Q: The target is a UspA-family nucleotide-binding universal stress protein from Natrialbaceae: MTERILVPIDDTPLTEKVVEYAFERYSDGDIIALHVVTMAEDAPLELSDVSHRNQYDPSSKLFERAEKIANDQGRRIESVTLFGSPARSILQYEREEDVDAIVLGSHGRHGMERFLLGSVAETVTRRAPVPVTVVK

The starting minibinder is: SLKAVAEKFLSLIKELAEQDPGSREVRRNYESLKEYIINRYRRVLESGDEDDEEELIEEVAMFVSLFYNFVKRQQ

A model of the two together, with the target as the first chain:
């Protein structure tokens, strides 16, 4: 019986730490790195989001970072890309894909607020029906 | 026109999704992107702001390009 561990990742300084923690905590688990390509339907259009606009294939670079950590530890990691809003997409994937636990960072790309729980982590922690670990 | 551009994007992502019809991830992401394009187009049309139209076209083109790459990686 192998646990399935969902690890949402984003382009932040925490990404490696989150992935490393998941491998250490769930040494026999199947680790699934998830990135959500964020599409904000009701937010103002903003062409100045540099991280979003400057990366030709942002999911690929994020997964390369996670894969490097997996390779350094002799582990495997699955990669999943979803399009949508982050917390909703994470929770929907958990429900639909038989996820046993979630490991995610305490905040996203707005990481200048390291003492506050980011809105995605707060929502996932509050609403997920499985254990959630928030990595700081 | 904006409507014609939106319809072109919707047709393109439908064709891309049909290249891998058995993939749950492809189907899920297609439906999300379709809903986004429709809702964003509607919102921008209601605003009537020409700058919003250009930003929508650029943003949707970027998401469609990302979806294309995603579909190719699934194969």
């Amino acid at each position: 019986m192998t646990e399935r561990i969902l690890v949402p990742i984003d382009d932040t300084p925490l990404t490696e730490k989150v992935v490393e923690y998941a491998f250490e905590r769930y040494s026999d688990g199947d680790i699934i790195a998830l990135h959500v390509v964020t599409m904000a339907e009701d937010a103002p259009l903003e062409l100045s989001d540099v991280s979003h606009r400057n990366q030709y294939d942002p999911s690929s670079k994020l997964f390369e970072r996670a894969e490097k950590i997996a390779n350094d530890q002799g582990r495997r990691i699955e990669s999943v890309t979803l399009f949508g809003s982050p917390a909703r997409s994470i929770l929907q994937y958990e429900r639909e894909e038989d996820v046993d636990a979630i490991v995610l960072g305490s905040h996203g790309r707005h990481g200048m607020e390291r003492f506050l729980l980011g809105s995605v982590a707060e929502t996932v922690t509050r609403r997920a029906p499985v254990p959630v670990t928030v990595v700081k | 026109s904006l409507k014609a551009v939106a319809e072109k994007f919707l047709s393109l992502i439908k064709e891309l999704a049909e290249q891998d019809p058995g993939s749950r991830e492809v189907r899920r992401n297609y439906e999300s992107l379709k809903e986004y394009i429709i809702n964003r187009y509607r919102r921008v049309l209601e605003s009537g702001d020409e700058d919003d139209e250009e930003e929508l076209i650029e943003e949707v083109a970027m998401f469609v390009s990302l979806f294309y790459n995603f579909v190719k990686r699934q194969q």

A: All structures and binding outcomes here are computed, not measured.

Q: The binder's Y36, in helix 2, rests against the target's M39 and E41, and its E55, in helix 3, against L45. Weaker or stronger in prediction: Y to I at position 36 with E to W at position 55?

A: Much weaker, as predicted. No reliable bound arrangement emerges, so contacts cannot show which mutation is responsible.

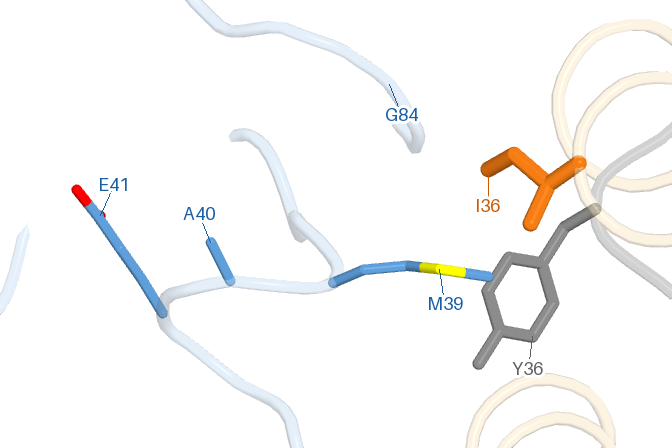
Y to I at position 36, with the old side chain gray, the new one orange, and target residues M39, A40 and E41 blue. Each close-up shows one of several predicted models, with close polar atoms joined by dashes; the description keeps to bonds found in a majority of the models.

Q: In helix 3, F63 touches the target's V37, T38 and M39, and L66 its P58 and F83. Would F to Y at position 63 with L to K at position 66 be predicted to bind less well than the start?

A: Yes, far less well, with no convincing modelled complex. Placing charged lysine among nonpolar side chains may be the cost.

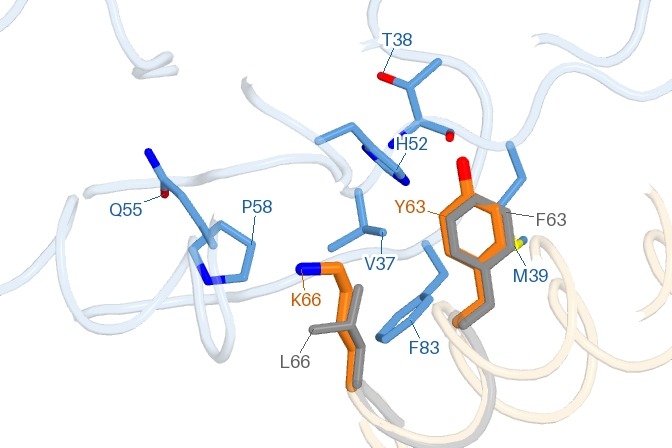
F to Y at position 63 and L to K at position 66, overlaid on the earlier pose near target M39 and F83.

Q: Does predicted affinity improve when Y to I at position 36 comes with D to I at position 52, a helix 3 residue that grazes the target's L45?

A: No, predicted affinity drops sharply, and the binder's placement is uncertain. Both variants with I36 fare badly, suggesting that tyrosine's contacts with target M39 and E41 matter.

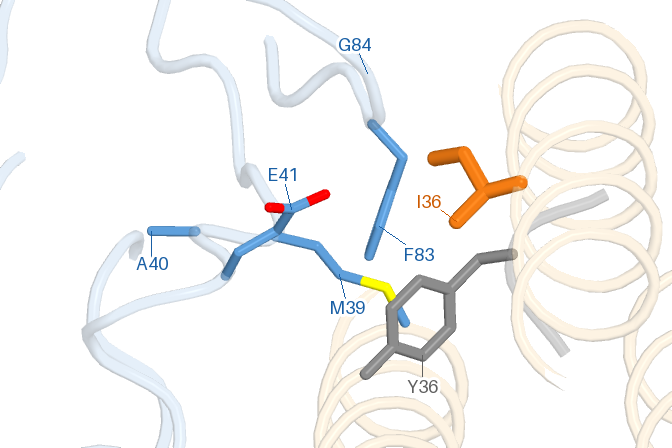
Y to I at position 36, near target M39, E41 and F83.

Q: R28 in helix 2 forms salt bridges with the target's E96 and E97, and R73 in helix 3 with its D57. Weaker or stronger in prediction: R to N at position 28 with R to S at position 73?

A: Far weaker in prediction, with no dependable pose. Short, neutral side chains cannot keep those charge pairings, which probably explains the loss.

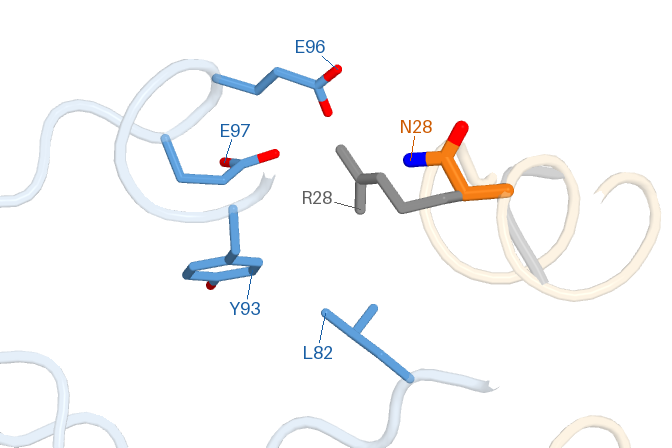
R to N at position 28, overlaid on the earlier pose near target E96 and E97.

Q: E59 in helix 3 brushes the target's L45, while F63 lies on its V37 to M39 stretch. Would E to T at position 59 with F to Y at position 63 be expected to bind less well?

A: No, it is predicted to bind better, and becomes the best design so far. Y63 hydrogen-bonds to the target's T38 backbone and touches M39 and L47, while T59 only skims P44 and L47. The binder's Y36 also gains a bond to the target's A40 backbone. The new tyrosine hydroxyl plausibly helps, and lysine now looks the likelier cause of the earlier loss with Y63.

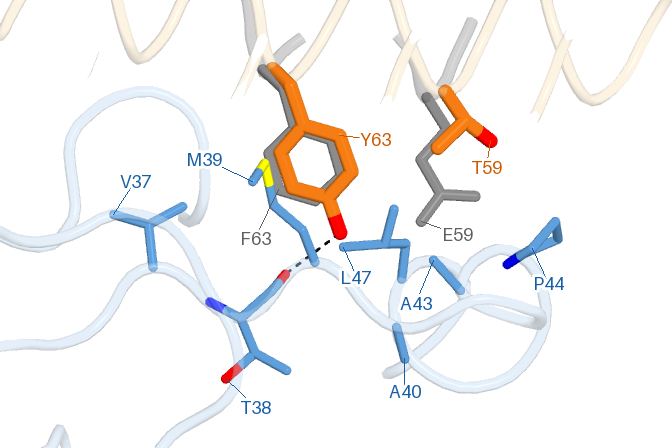
E to T at position 59 and F to Y at position 63, near target T38, M39 and L47.

Q: In helix 3, L66 now meets target Q55, Y56 and F83, F70 meets T81 and F83, and R73 pairs with D57. Do L to M at position 66, F to I at position 70 and R to Y at position 73 improve predicted affinity?

A: No, predicted affinity falls steeply. M66 and I70 still reach the target's F83, but Y73 finds no lasting partner and Y63 loses its backbone bond. Losing that bond and the salt bridge probably contributes.

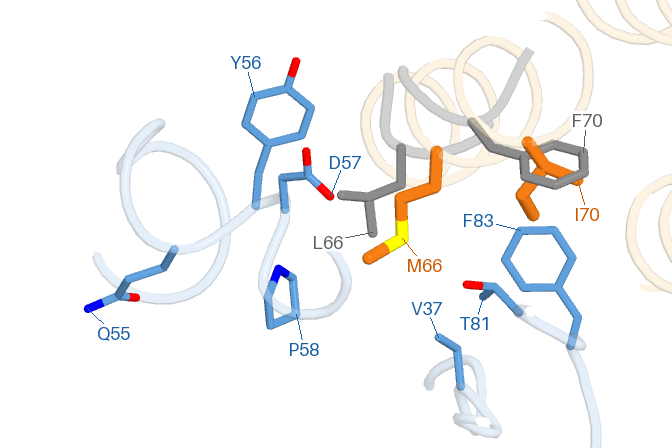
L to M at position 66 and F to I at position 70, near target P58, T81 and F83.

Q: S32 in helix 2 hydrogen-bonds to the target's F83 backbone. Weaker or stronger in prediction: S to M at position 32?

A: Much weaker in the modelling, which yields no trustworthy complex. Methionine lacks serine's hydroxyl and may be too bulky so near the target's backbone.

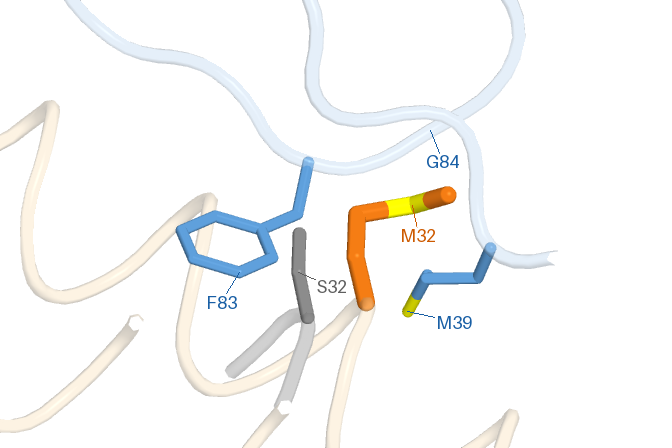
S to M at position 32, near target M39, F83 and G84.

Q: Its neighbour L33 only just reaches the target's M39. Would L to M at position 33 be predicted to bind less well than the best design so far?

A: No, it is predicted to bind better, and M33 is carried forward. It nestles against the target's M39 and F83, where a longer, flexible nonpolar chain probably fills space that leucine leaves. The binder's E35 also gains a salt bridge to target R88.

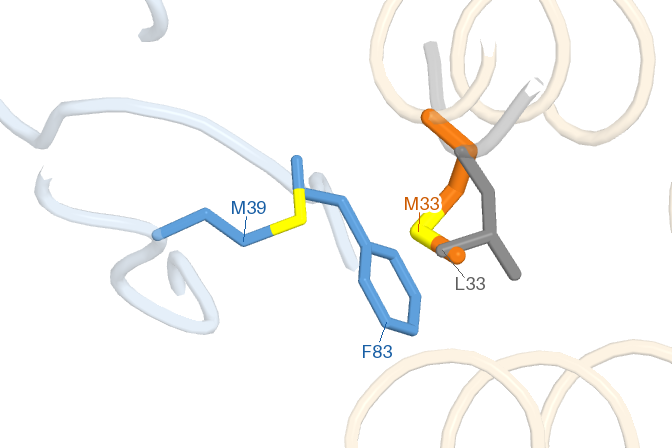
L to M at position 33, near target M39 and F83.

Q: E25 in helix 2 touches the target's V80; in helix 3, S65 has no regular partner and L66 touches target F83. Does predicted affinity improve with E to Q at position 25, S to A at position 65 and L to Y at position 66?

A: No, predicted affinity drops greatly. Q25 stays on the target's V80, A65 remains unengaged, and Y66 reaches its V37, P58 and F83. The binder's N69 gains a backbone bond to target Y56, while R43 stops leaning on E41. These contacts don't explain so large a loss.

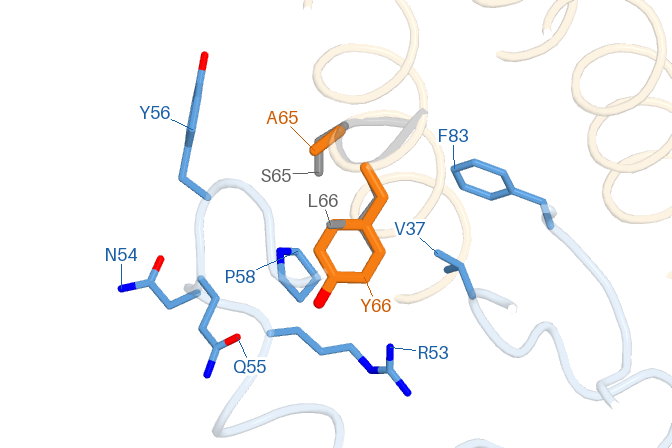
S to A at position 65 and L to Y at position 66, near target V37, P58 and F83.

Q: In helix 3, T59 now rests on the target's L45, and L66 and F67 on its F83. Weaker or stronger in prediction: T to I at position 59, L to M at position 66 and F to Y at position 67?

A: The prediction is far weaker. I59 and Y67 keep their partners, but M66 moves to target P58, the binder shifts, and its salt bridge to R88 disappears. Disturbed packing around the target's F83 may be responsible.

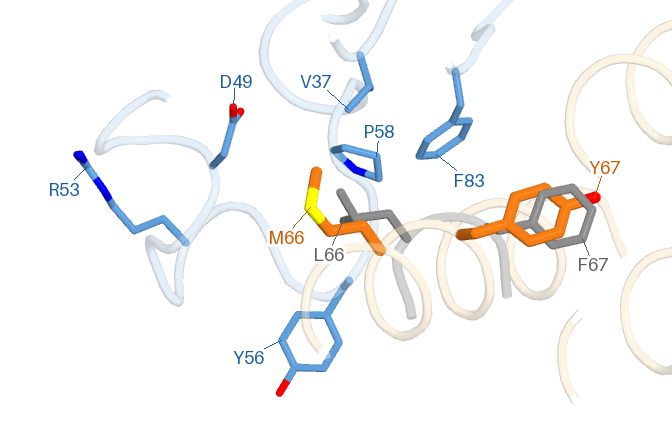
L to M at position 66 and F to Y at position 67, near target P58 and F83.

Q: Y36 touches the target's M39 and E41, while M62 in helix 3 has no consistent contact. Would Y to W at position 36 with M to Y at position 62 be expected to bind less well?

A: Yes, less well in prediction. W36 keeps target M39 and bonds to the A40 backbone, while Y62 touches target N54 and bonds to the Q55 backbone. The larger rings may fit awkwardly, but the contacts offer no clear explanation.

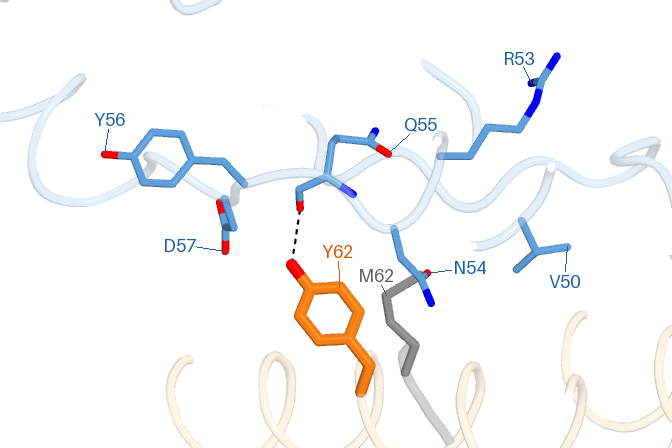
M to Y at position 62, near target R53, N54 and Q55.

Q: In helix 2, E25 meets target V80, Y36 meets M39 and E41, and R40 now only grazes E41. Do E to D at position 25, Y to I at position 36 and R to L at position 40 improve predicted affinity?

A: No, predicted affinity plunges, and no clear binding position emerges. Suspicion again falls on I36, although it never appears alone.

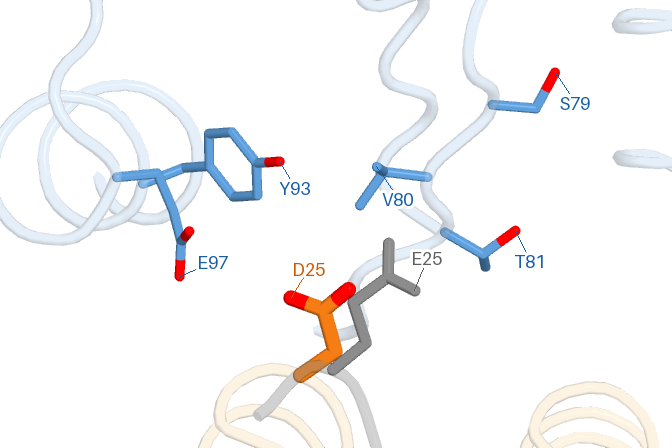
E to D at position 25, near target V80, Y93 and E97.

Q: E25 sits on the target's V80, while E55 and N69 in helix 3 have no stable partners. Weaker or stronger in prediction: E to I at position 25, E to A at position 55 and N to A at position 69?

A: Stronger in prediction, so all three are kept. I25 spans the target's V80 and Y93, A55 meets its L45 and L47, and A69 stays free. R40 also bonds to the target's A43 backbone. Replacing charges beside these greasy patches probably helps, though no single mutation can take the credit.

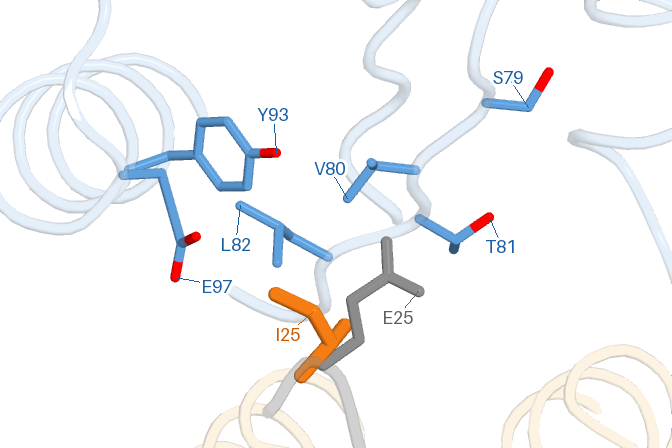
E to I at position 25, near target V80, L82 and Y93.

Q: E35 in helix 2 lies near the target's similarly charged E41. Y63 covers target V37 to M39, bonding to the T38 backbone, and F67 touches F83. Would E to Q at position 35, Y to A at position 63 and F to M at position 67 be predicted to bind less well?

A: Yes, far less well, with no reliable modelled pose. Removing both aromatic rings probably outweighs any relief of charge repulsion.

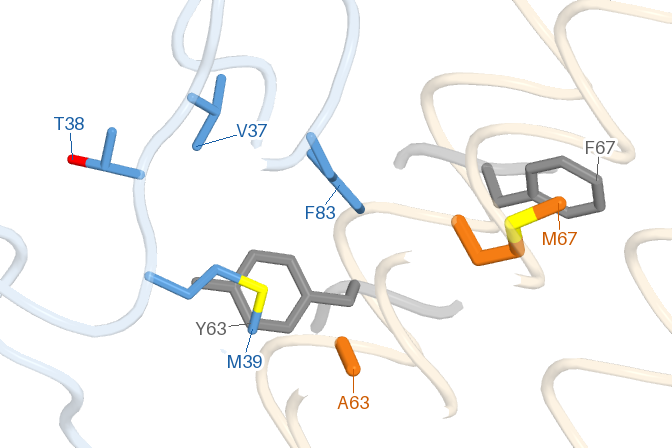
Y to A at position 63 and F to M at position 67, near target V37, M39 and F83.

Q: In helix 2, N39 hydrogen-bonds to the target's E41, and R43 to that residue's backbone. Does predicted affinity improve with N to Y at position 39, R to H at position 43 and Y to R at position 63?

A: No, predicted affinity drops heavily. Y39 touches target E41 without bonding, H43 disengages, and R40 loses its bond to the E41 backbone. R63 retains the bond to target T38 but puts a charge against M39 and L45. Either region could account for the loss.

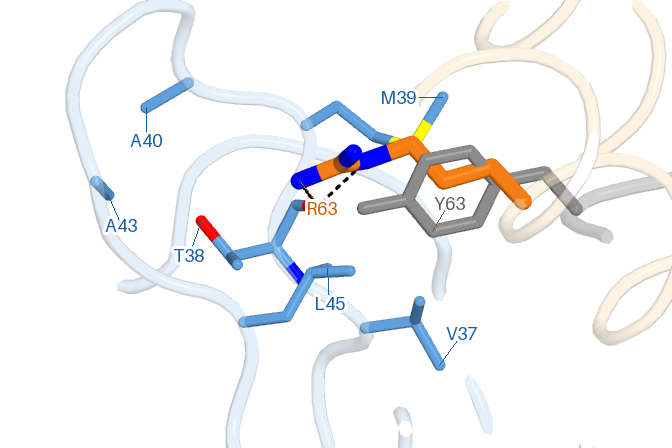
Y to R at position 63, near target T38, M39 and L45.

Q: With N39 again starting on target E41 and Y63 on V37 to M39, is the prediction weaker or stronger for N to Y at position 39 with Y to V at position 63?

A: The prediction is much weaker. Y39 does bond to target E41 here, but V63 touches only M39 and F83, giving up V37 and T38. Valine may be too short, though Y39 could share the blame.

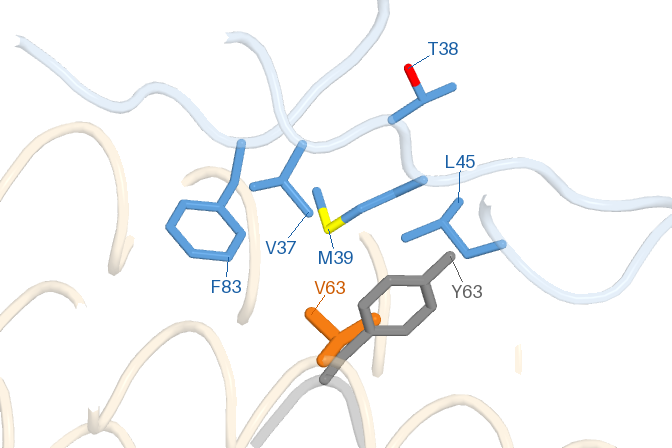
Y to V at position 63, near target V37, T38, M39 and F83.

Q: L56 in helix 3 leans on the target's L45. Would L to Y at position 56 be expected to bind less well?

A: No, about as well in prediction, so L56 stays. Y56 scarcely reaches the target's L45, suggesting that this contact contributes little.

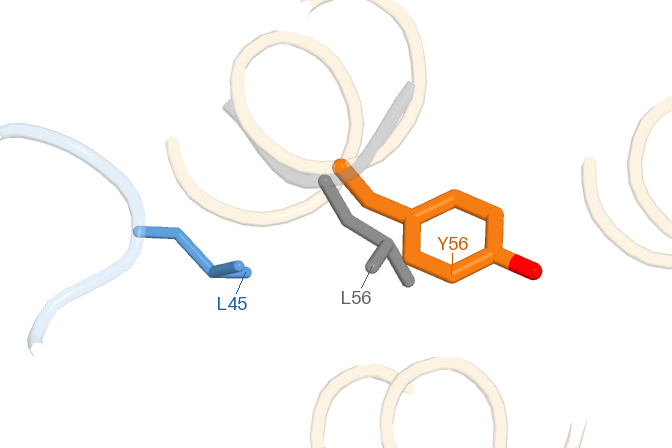
L to Y at position 56, near target L45.

Q: Y63 covers the target's V37 to M39, and L66 its F83. Do Y to L at position 63 and L to I at position 66 improve predicted affinity?

A: No, predicted affinity is about steady, and neither is adopted. L63 keeps only target M39, while I66 reaches V37 and F83. The bond to the target's T38 thus seems dispensable here, perhaps because the new packing compensates.

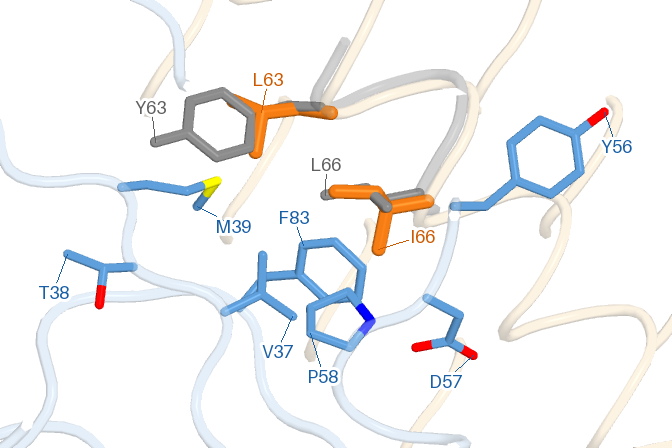
Y to L at position 63 and L to I at position 66, near target V37, M39 and F83.

Q: Which design is best overall?

A: The one carrying I25, M33, A55, T59, Y63 and A69, predicted to bind far better than the start: SLKAVAEKFLSLIKELAEQDPGSRIVRRNYESMKEYIINRYRRVLESGDEDDEEALIETVAMYVSLFYAFVKRQQ

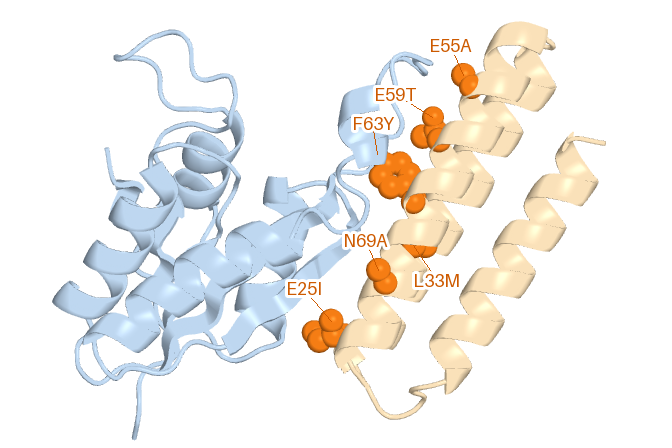
The final complex, with the target pale blue, the binder pale orange and the mutated side chains as orange spheres.

Q: What does this target want from a binder?

A: The predictions favor a nonpolar core against the target's M39 and F83: methionine at binder position 33, tyrosine at 36, leucine at 66, and phenylalanine at 67 and 70. Position 63 suits tyrosine, or leucine alongside I66. Nonpolar residues at 25 and 55 appear to suit the target's V80 and L45 patches.

Around that core, they favor N29 and S32 bonding to the target's backbone near F83, and N39, R40 and R43 holding its E41 loop. The binder's R24, R28 and R73 pair with the target's acidic E96, E97 and D57.

They disfavor methionine at 32 and, judging only from combined mutations, isoleucine at 36, small or charged residues at 63, lysine, methionine or tyrosine at 66, and loss of the arginine salt bridges.